# Fitting a minibinder to a helix and a proline-rich loop

The site on this bacterial cytoplasmic protein posed a problem of mixed chemistry. One helix set greasy side chains among glutamates, histidines and arginines, and beside it a loop rich in proline and serine offered both nonpolar surface and backbone polar groups. A 92-residue minibinder had to cover the greasy parts without leaving the polar ones unsatisfied.

Target sequence: MSSFGQQNGIDFSVDTNNLYREEGITDLKVASIRHLIPIKLDGSDDKTREAVFVGHTQLMSPSGPVPIQCALESKDLAGAVAEFPDAMNKAVEQLIEEARKHHQEQESRIVVPGRDTGGSGIIM

Starting binder sequence: SLYEIAERLEEFIENNDFSEESRVFLELLLLLLRIYIAAGGIVFSPGYEGYSAEDIRNNVERILSARSVEEVERYLASSSRFSRAVRRVLRQ

Structure prediction before any mutation:
């Protein structure tokens, strides 16, 4: 067997077909919006790809600060700002559902006798 | 270590009969702890103060040292916007 699976170095090559100029927009209170503007390698706008907006916020909870983010569907800043409240509320609901679902999956887990036997229980 | 604390918290959640609301908050705390471990920290948005590994550890240790399920649930009780969102989701 050759050593092909152990290539030297981490590949840090930039994907020149997936470049964006990023603008950060915030109200210094609740919203942080990343505006990703597609560009070509020469720095000019790439009009063949659509801009992306990503919304971010944080909410304090008894569990600590909860980071919330999601992509926004709007293609301009005014639309992204208008969409932000509903998008963040939906992202919060999805996170809560994922937390609820994770616990329900743990309750359904089948316990196999002897799986972690022998004190140490190390398998492999 | 934070990994051992995460395992203890996970077992704590599984081995006790918490209300559904309290379980959601405990699962979120476990999620926050695991994000911190994986990323080596949490970077907060402008307008929020930082939340350190020591704050996370202290929060988990307080919960794990509670004398009863009722004490944990009292600690987790809140009227915050986030807690009201949790209650809304659970009633759907």
């Amino acid at each position: 067997m050759s050593s092909f699976g152990q290539q030297n170095g981490i590949d840090f090559s930039v994907d020149t077909n997936n470049l964006y100029r990023e603008e950060g927009i915030t109200d210094l209170k609740v919203a942080s919006i990343r505006h990703l503007i597609p560009i070509k390698l020469d720095g000019s706008d790439d009009k063949t790809r659509e801009a992306v907006f990503v919304g971010h916020t944080q909410l304090m909870s008894p569990s600590g600060p909860v980071p919330i983010q999601c992509a926004l569907e709007s293609k301009d800043l005014a639309g992204a700002v208008a969409e932000f409240p509903d998008a963040m509320n939906k992202a919060v609901e999805q996170l809560i559902e994922e937390a609820r679902k994770h616990h329900q999956e743990q309750e359904s887990r089948i316990v196999v006798p002897g799986r972690d036997t022998g004190g140490s229980g190390i398998i492999m | 270590s934070l990994y051992e604390i995460a395992e203890r918290l996970e077992e704590f959640i599984e081995n006790n009969d918490f209300s559904e609301e309290s379980r959601v908050f405990l699962e979120l705390l476990l999620l926050l702890l695991r994000i911190y471990i994986a990323a080596g920290g949490i970077v907060f948005s402008p307008g929020y103060e930082g939340y350190s590994a020591e704050d996370i550890r202290n929060n988990v240790e307080r919960i794990l040292s509670a004398r009863s399920v009722e004490e944990v649930e009292r600690y987790l009780a809140s009227s915050s916007r986030f807690s009201r969102a949790v209650r809304r989701v659970l009633r759907q």

All structures and changes in binding described here were predicted by computation, and none was confirmed by measurement.

At the start, the binder's helices 2 and 5 lay against the target helix, with binder Phe82 nestled among target Leu59, Ser61, Val66, Val92 and Ile96. Each step made several replacements in the best design so far and was judged against it, so no outcome could be assigned to one replacement alone.

## Helix 2 and the target helix

For the first step, L31I/L90I, the predicted outcome was a gain of affinity. In the binder's helix 2, Leu31 had only grazed target Leu95, whereas Ile31 rested on Ala99, and binder Leu28 picked up target Val66. In helix 5, Ile90 made less contact with target Arg100 than leucine had. The closer nonpolar fit of helix 2 seemed the likelier source of the gain, and both replacements were kept.

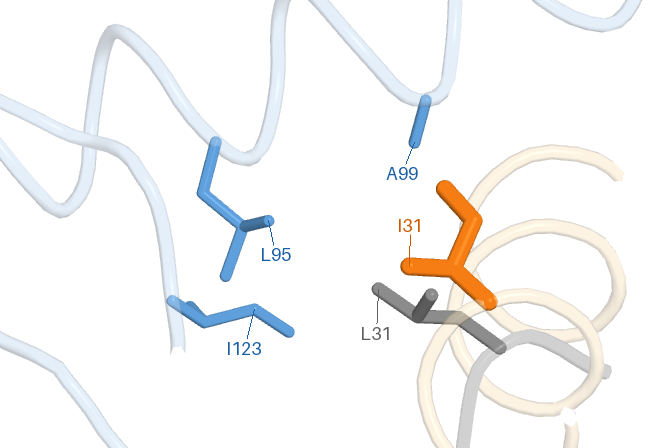
L31I with target Leu95, Ala99 and Ile123, showing the old side chain in gray, the new in orange and the target's residues in blue. Throughout, dashed lines are the polar contacts of just the one model drawn; the text follows the consensus of the predictions, so the two can differ.

E27Y/I35R/N59R was likely an improvement. Binder Tyr27 gave up the glutamate's hydrogen bonds to target His102 and His103 and lay against Ala99 and His102. Binder Arg35, replacing an isoleucine with little contact, formed a salt bridge with target Glu98, though it also approached the like-charged Arg109. In helix 3, Arg59 lay along target Ser63 and Gly64, where asparagine had hydrogen-bonded to the Ser63 backbone. The pose shifted, and all three replacements were carried forward.

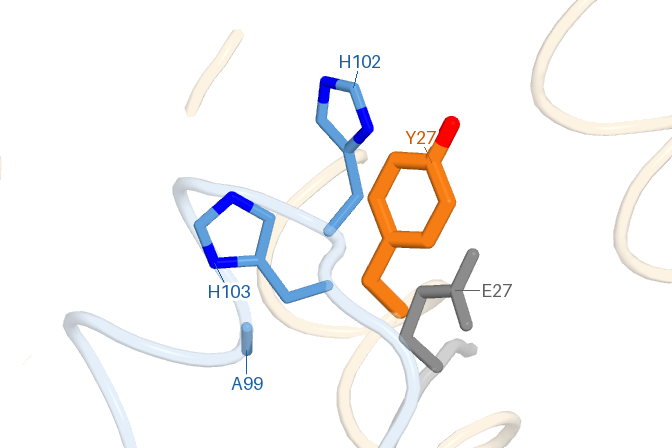
E27Y with target Ala99, His102 and His103.

When I31R/F44W was examined for binding, the prediction was a large loss relative to the best design so far. Binder Arg31 traded isoleucine's contact with target Ala99 for Leu95 and formed a salt bridge with Glu98, but binder Arg35 lost its own bridge to that glutamate. Trp44, in a binder loop, merely brushed target His56, and the pose moved. A charge had probably entered a spot better served by hydrocarbon.

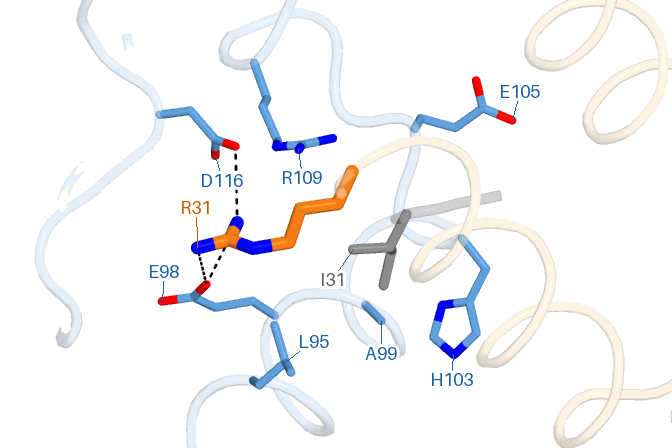
I31R with target residues including Leu95, Glu98 and Ala99.

With L28I/A85L, the binder was expected to bind more tightly. As the pose adjusted, its Ile28 kept target Leu95 and exchanged Ser63 for the greasier Val66. In helix 5, Ala85 had hardly reached target Val92 and Ile96, while the longer leucine settled onto Ile96. Both replacements plausibly filled out the hydrophobic centre of the interface, and both were kept.

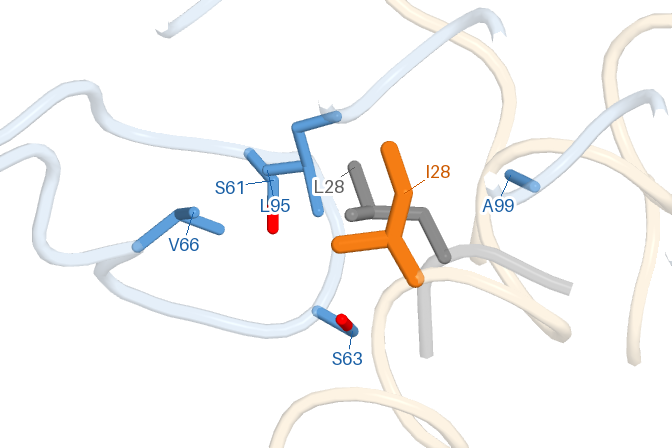
L28I with target Ser61, Ser63, Val66, Leu95 and Ala99.

## The target loop and the residues around it

The predicted outcome for Y51W/S78M was a large loss of affinity. Both positions lay in binder loops. Trp51 leaned on target Pro67 as tyrosine had, and Met78 pressed on Pro62, which serine had only skimmed. The pose shifted, however, parting binder Phe25, Ile28 and Tyr75 from target Ser61, Val66 and Ser63, respectively. The added bulk may have levered the binder away from the target loop.

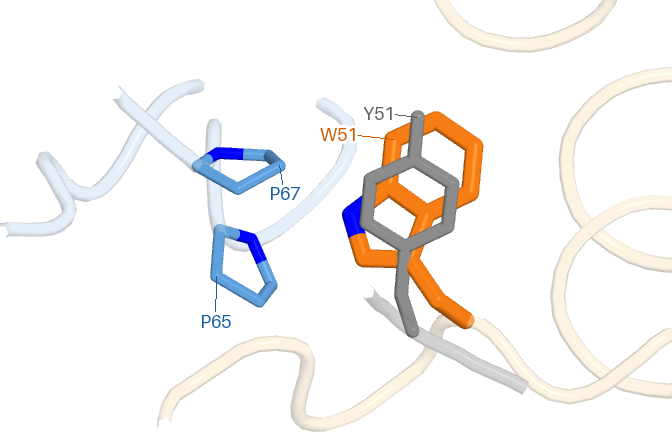
Y51W with target Pro65 and Pro67.

E14K/I28W was likely a severe setback, and no reliable complex could be modelled. Binder Ile28 had fitted against target Val66 and Leu95, where an indole ring may have lacked room. Glu14, in helix 1, had touched target Gln106, and lysine reversed its charge in the neighbourhood of target Arg109. Either could have been responsible.

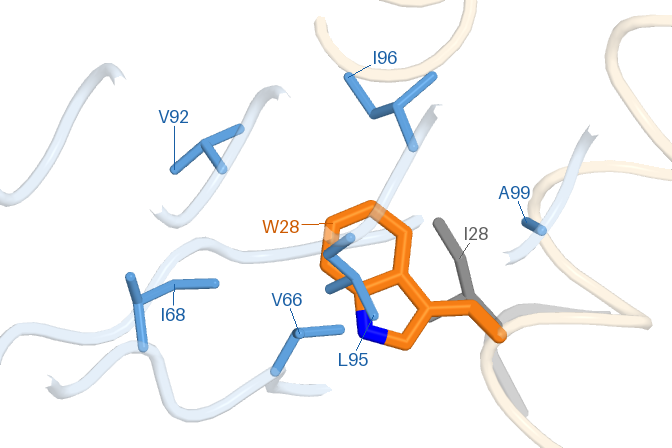
I28W laid onto the earlier design's pose, with target residues including Val66, Leu95 and Ile96.

For Y75N/I90V, the computed result was rough parity with the best design so far. In the binder's helix 4, Tyr75 had rested on target Ser63, whereas asparagine only brushed Pro62. Binder Val90 stayed at the fringe of target Arg100, like isoleucine. The ring at 75 appeared dispensable, but neither replacement was adopted.

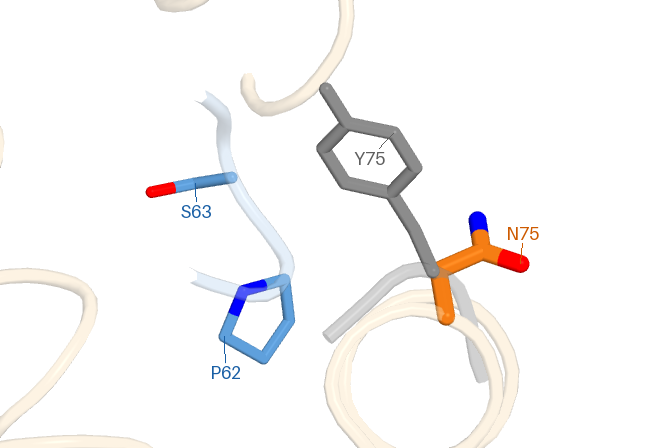
Y75N with target Pro62 and Ser63.

S45P/Y75R was expected to make the binder hold more tightly. Ser45, in a binder loop, had had no lasting partner, while proline lay against target Arg34 and may also have stiffened the loop. Binder Arg75 left target Ser63 and just grazed Pro62, much as asparagine had. Meanwhile binder Arg59 gained a hydrogen bond to the target's Ser63 backbone. This variant became the best design so far.

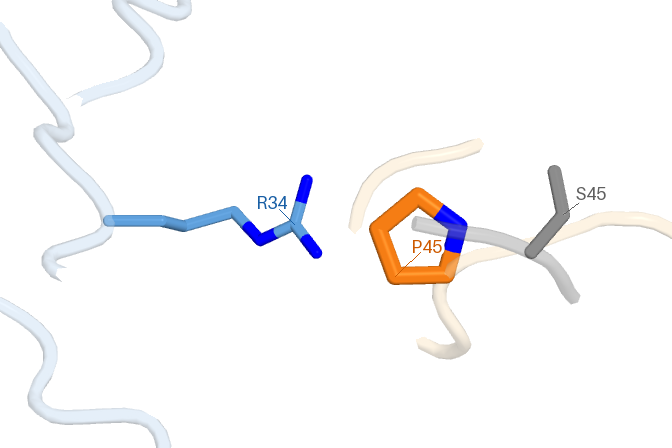
S45P with target Arg34, the old binder laid onto the new pose.

For Y48W/E49V/F82Y, the predicted outcome was a loss of affinity. In the binder loop, Trp48 spread from target His56 onto Ser32, Thr57, Gln58 and Pro67, and Val49 lightly met Gln58 and Pro65, where glutamate had had no steady partner. But binder Tyr82 reached toward target Pro62 and lost phenylalanine's hold on Val92 and Ile96. Its hydroxyl may have suited that nonpolar pocket poorly, and broader contact at the edge did not rescue the design.

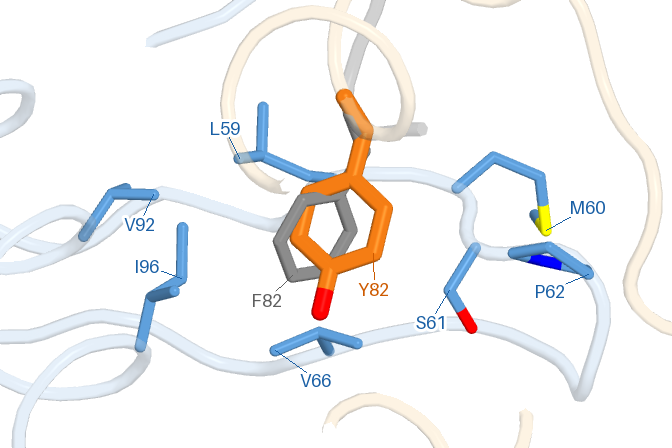
F82Y with target residues including Leu59, Pro62, Val66, Val92 and Ile96.

G50Y/R59Y was likely a major setback. Binder Arg59 had hydrogen-bonded to the backbone of target Ser63 and Pro65 while lying along Gly64, but tyrosine only leaned on Ser63. Tyr50 reached target Gln58, at the price of a flexible glycine in the binder loop, and the pose shifted. A guanidinium can donate to several carbonyls at once, which a phenol cannot, and this may explain part of the loss.

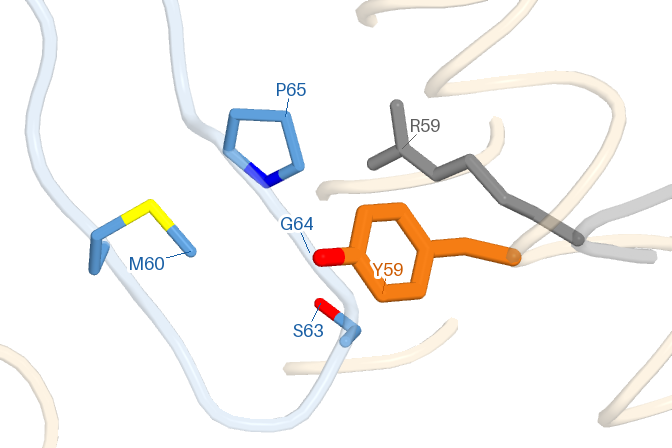
R59Y with target Met60, Ser63, Gly64 and Pro65.

## Helix 5 and the polar rim

The binding computed for N15I/I90Q fell far below that of the best design so far. Binder position 15 had no steady target contact before or after, and Gln90 skimmed target Arg100 just as isoleucine had, so the replaced residues' own contacts did not explain the drop. Elsewhere, target Arg100 lost its salt bridge with binder Glu20 and its hydrogen bond to the backbone of binder Val89.

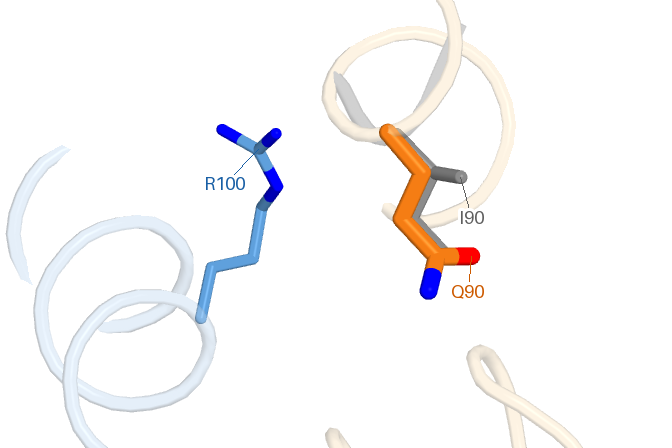
I90Q with target Arg100.

With V24P/L85V, the binder was expected to bind less tightly. Its Leu85 had covered target Val92 and Ile96, but the shorter valine scarcely reached Ile96, recalling the original alanine. Binder position 24 had little target contact either way, although proline, lacking an amide hydrogen, could have disturbed helix 2. Consistent with that, binder Glu20, Phe25 and Ile28 each lost a contact.

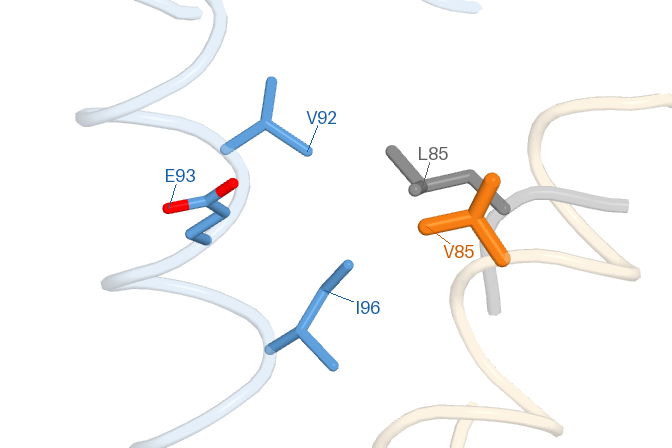
L85V with target Val92, Glu93 and Ile96.

F44R/V86A/R88K had a large loss of affinity as its predicted outcome. In helix 5, binder Ala86 still touched target Ile96, though with less hydrocarbon than valine, and Lys88 failed to keep arginine's salt bridge with target Glu93. Conserving the charge had not conserved the interaction. Binder Phe44 had brushed target Arg34, whereas Arg44 found no steady partner, perhaps because the like charges repelled.

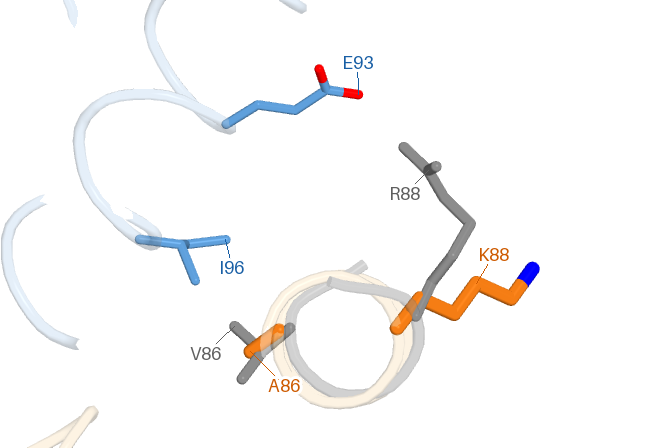
V86A/R88K with target Glu93 and Ile96.

F18L/F82D was likely a serious setback, leaving no trustworthy model of the complex. Phe18, in a binder loop, had made no steady target contact, though it may have supported the fold. Binder Phe82 had filled the pocket formed by target Leu59, Ser61, Val66, Val92 and Ile96. Burying a carboxylate there would strip it of water without supplying a countercharge, making F82D the stronger suspect.

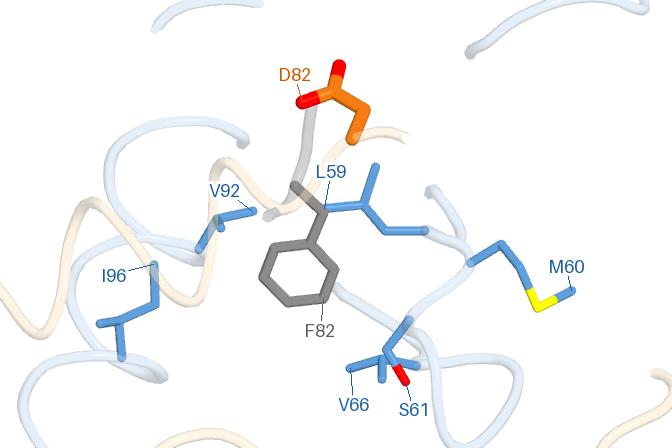
F82D laid onto the earlier design's pose, with target residues including Leu59, Val66, Val92 and Ile96.

Examined for binding, R59E/I90L gave a large predicted loss against the best design so far. Binder Glu59 touched target Ser63, but a carboxylate cannot donate hydrogen bonds to carbonyls, and arginine's links to the loop backbone disappeared as the pose moved. Binder Leu90 restored the starting contact with target Arg100. As with tyrosine at 59, the outcome was consistent with those backbone bonds being valuable.

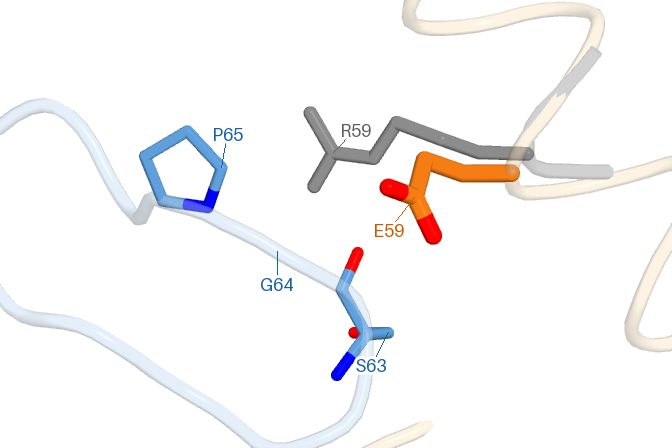
R59E with target Ser63, Gly64 and Pro65.

## The nonpolar face of helix 2

With F25V/L29T, the binder was expected to hold less tightly. Its Phe25 had lain against target Ser61 and Pro62, whereas valine only skimmed Pro62 and Ser63. Binder Thr29 turned leucine's faint contact with target Ser63 into a hydrogen bond, but binder Phe82 slipped off target Val92 and Ile96. The new polar contact apparently could not repay the lost packing.

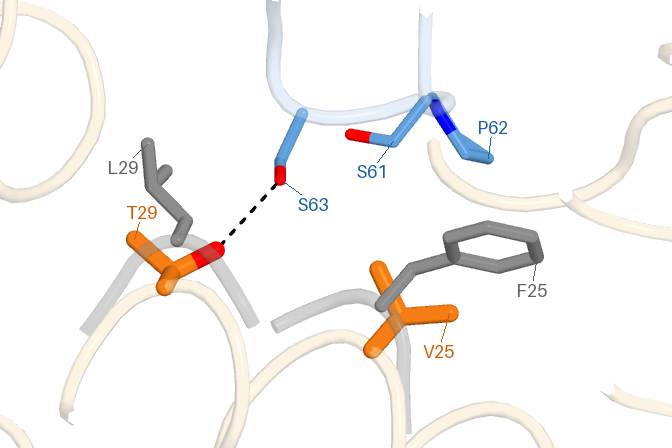
F25V/L29T with target Ser61, Pro62 and Ser63.

For Y27M/I31F/S80G, the predicted outcome was essentially no change in affinity. Binder Met27 kept target Ala99 and His102 but let go of His103, and Phe31 kept Leu95, Glu98 and Ala99 but not His102. Gly80, in a binder loop, gave up a marginal contact with target Met60, and the bridge from binder Arg35 to target Glu98 vanished. This patch seemed to accept varied nonpolar shapes, though the variant was not taken forward.

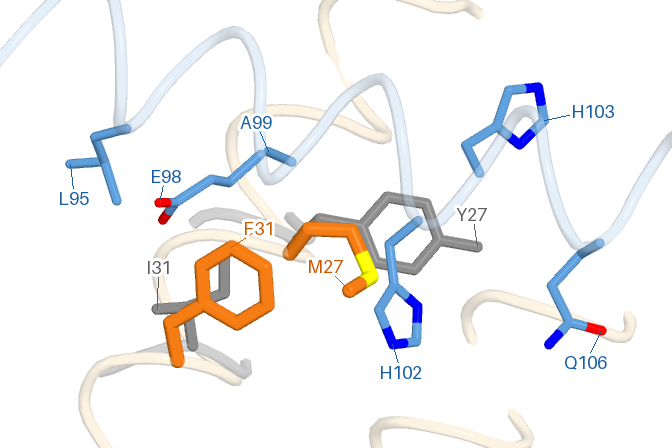
Y27M/I31F with target residues including Leu95, Glu98, Ala99, His102 and His103.

E14D/I28T was likely a substantial setback. Binder Glu14 had rested on target Gln106 and formed a salt bridge with Arg109, while the shorter aspartate lost the bridge and hardly reached Gln106. Binder Thr28 kept target Leu95 but lost Val66. Threonine branches like isoleucine but is smaller and polar, so this step and the tryptophan variant together suggested a need for a medium-sized aliphatic side chain.

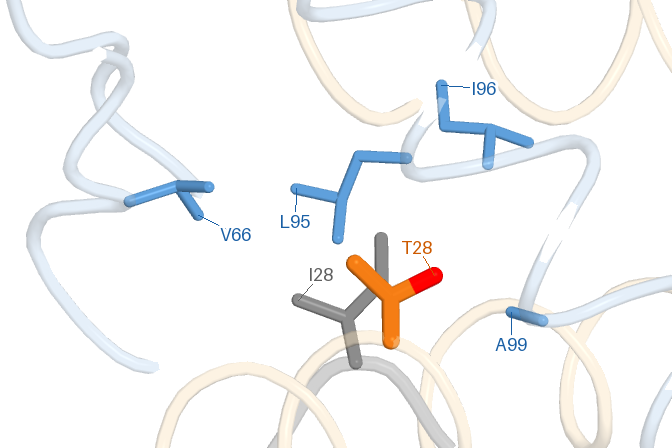
I28T with target Val66, Leu95, Ile96 and Ala99.

For D17N/I31T, modelled binding showed a loss relative to the best design so far. Binder loop position 17 had no steady target contact in either form. Binder Ile31 had spanned target Leu95, Glu98, Ala99 and His102, whereas threonine only grazed Leu95. The bridge from binder Arg35 to target Glu98 also broke, but the Phe31 variant had lost it without apparent cost, so the missing nonpolar surface seemed the better explanation.

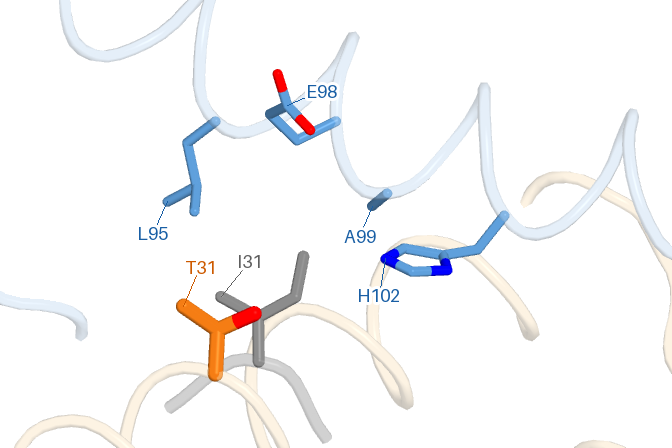
I31T with target Leu95, Glu98, Ala99 and His102.

## The interface as a whole

The best design overall emerged from the S45P/Y75R step and carried E27Y/L28I/L31I/I35R/S45P/N59R/Y75R/A85L/L90I. It was predicted to bind far better than the starting design, and its interface was modelled with confidence.

Final binder sequence: SLYEIAERLEEFIENNDFSEESRVFLYILLILLRRYIAAGGIVFPPGYEGYSAEDIRNRVERILSARSVEEVERRLASSSRFSRLVRRVIRQ

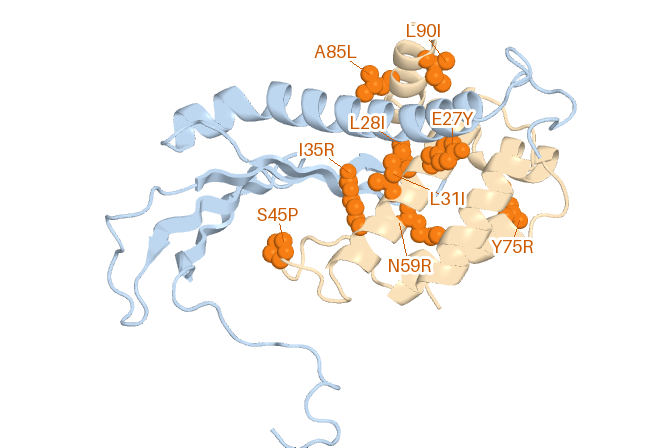
The final complex, with the target in pale blue, the binder in pale orange and the side chains that differ from the start as orange spheres.

Allowing for the fact that replacements always came in groups, the predictions favored a well-fitted hydrophobic centre. On the binder, that meant phenylalanine at 82 in the pocket around target Val66, Val92 and Ile96, leucine at 85 with valines at 86 and 89 over Ile96, and isoleucine at 28 against Val66 and Leu95. Binder positions 27 and 31 suited sizeable, largely nonpolar side chains on the target helix around Ala99, with some freedom of shape. Phe25 covered target Pro62, and Pro45 added contact with target Arg34.

Around that centre, the predictions favored long polar side chains: binder Arg59 donating to the target loop's backbone, and binder Glu14, Glu20 and Arg88 pairing with target Arg109, Arg100 and Glu93, respectively. They weighed against polar or charged groups at binder positions 28, 31 and 82, tryptophan at 28, smaller side chains at 14, 25 and 85, and extra bulk in the binder loops that came at the expense of the central packing.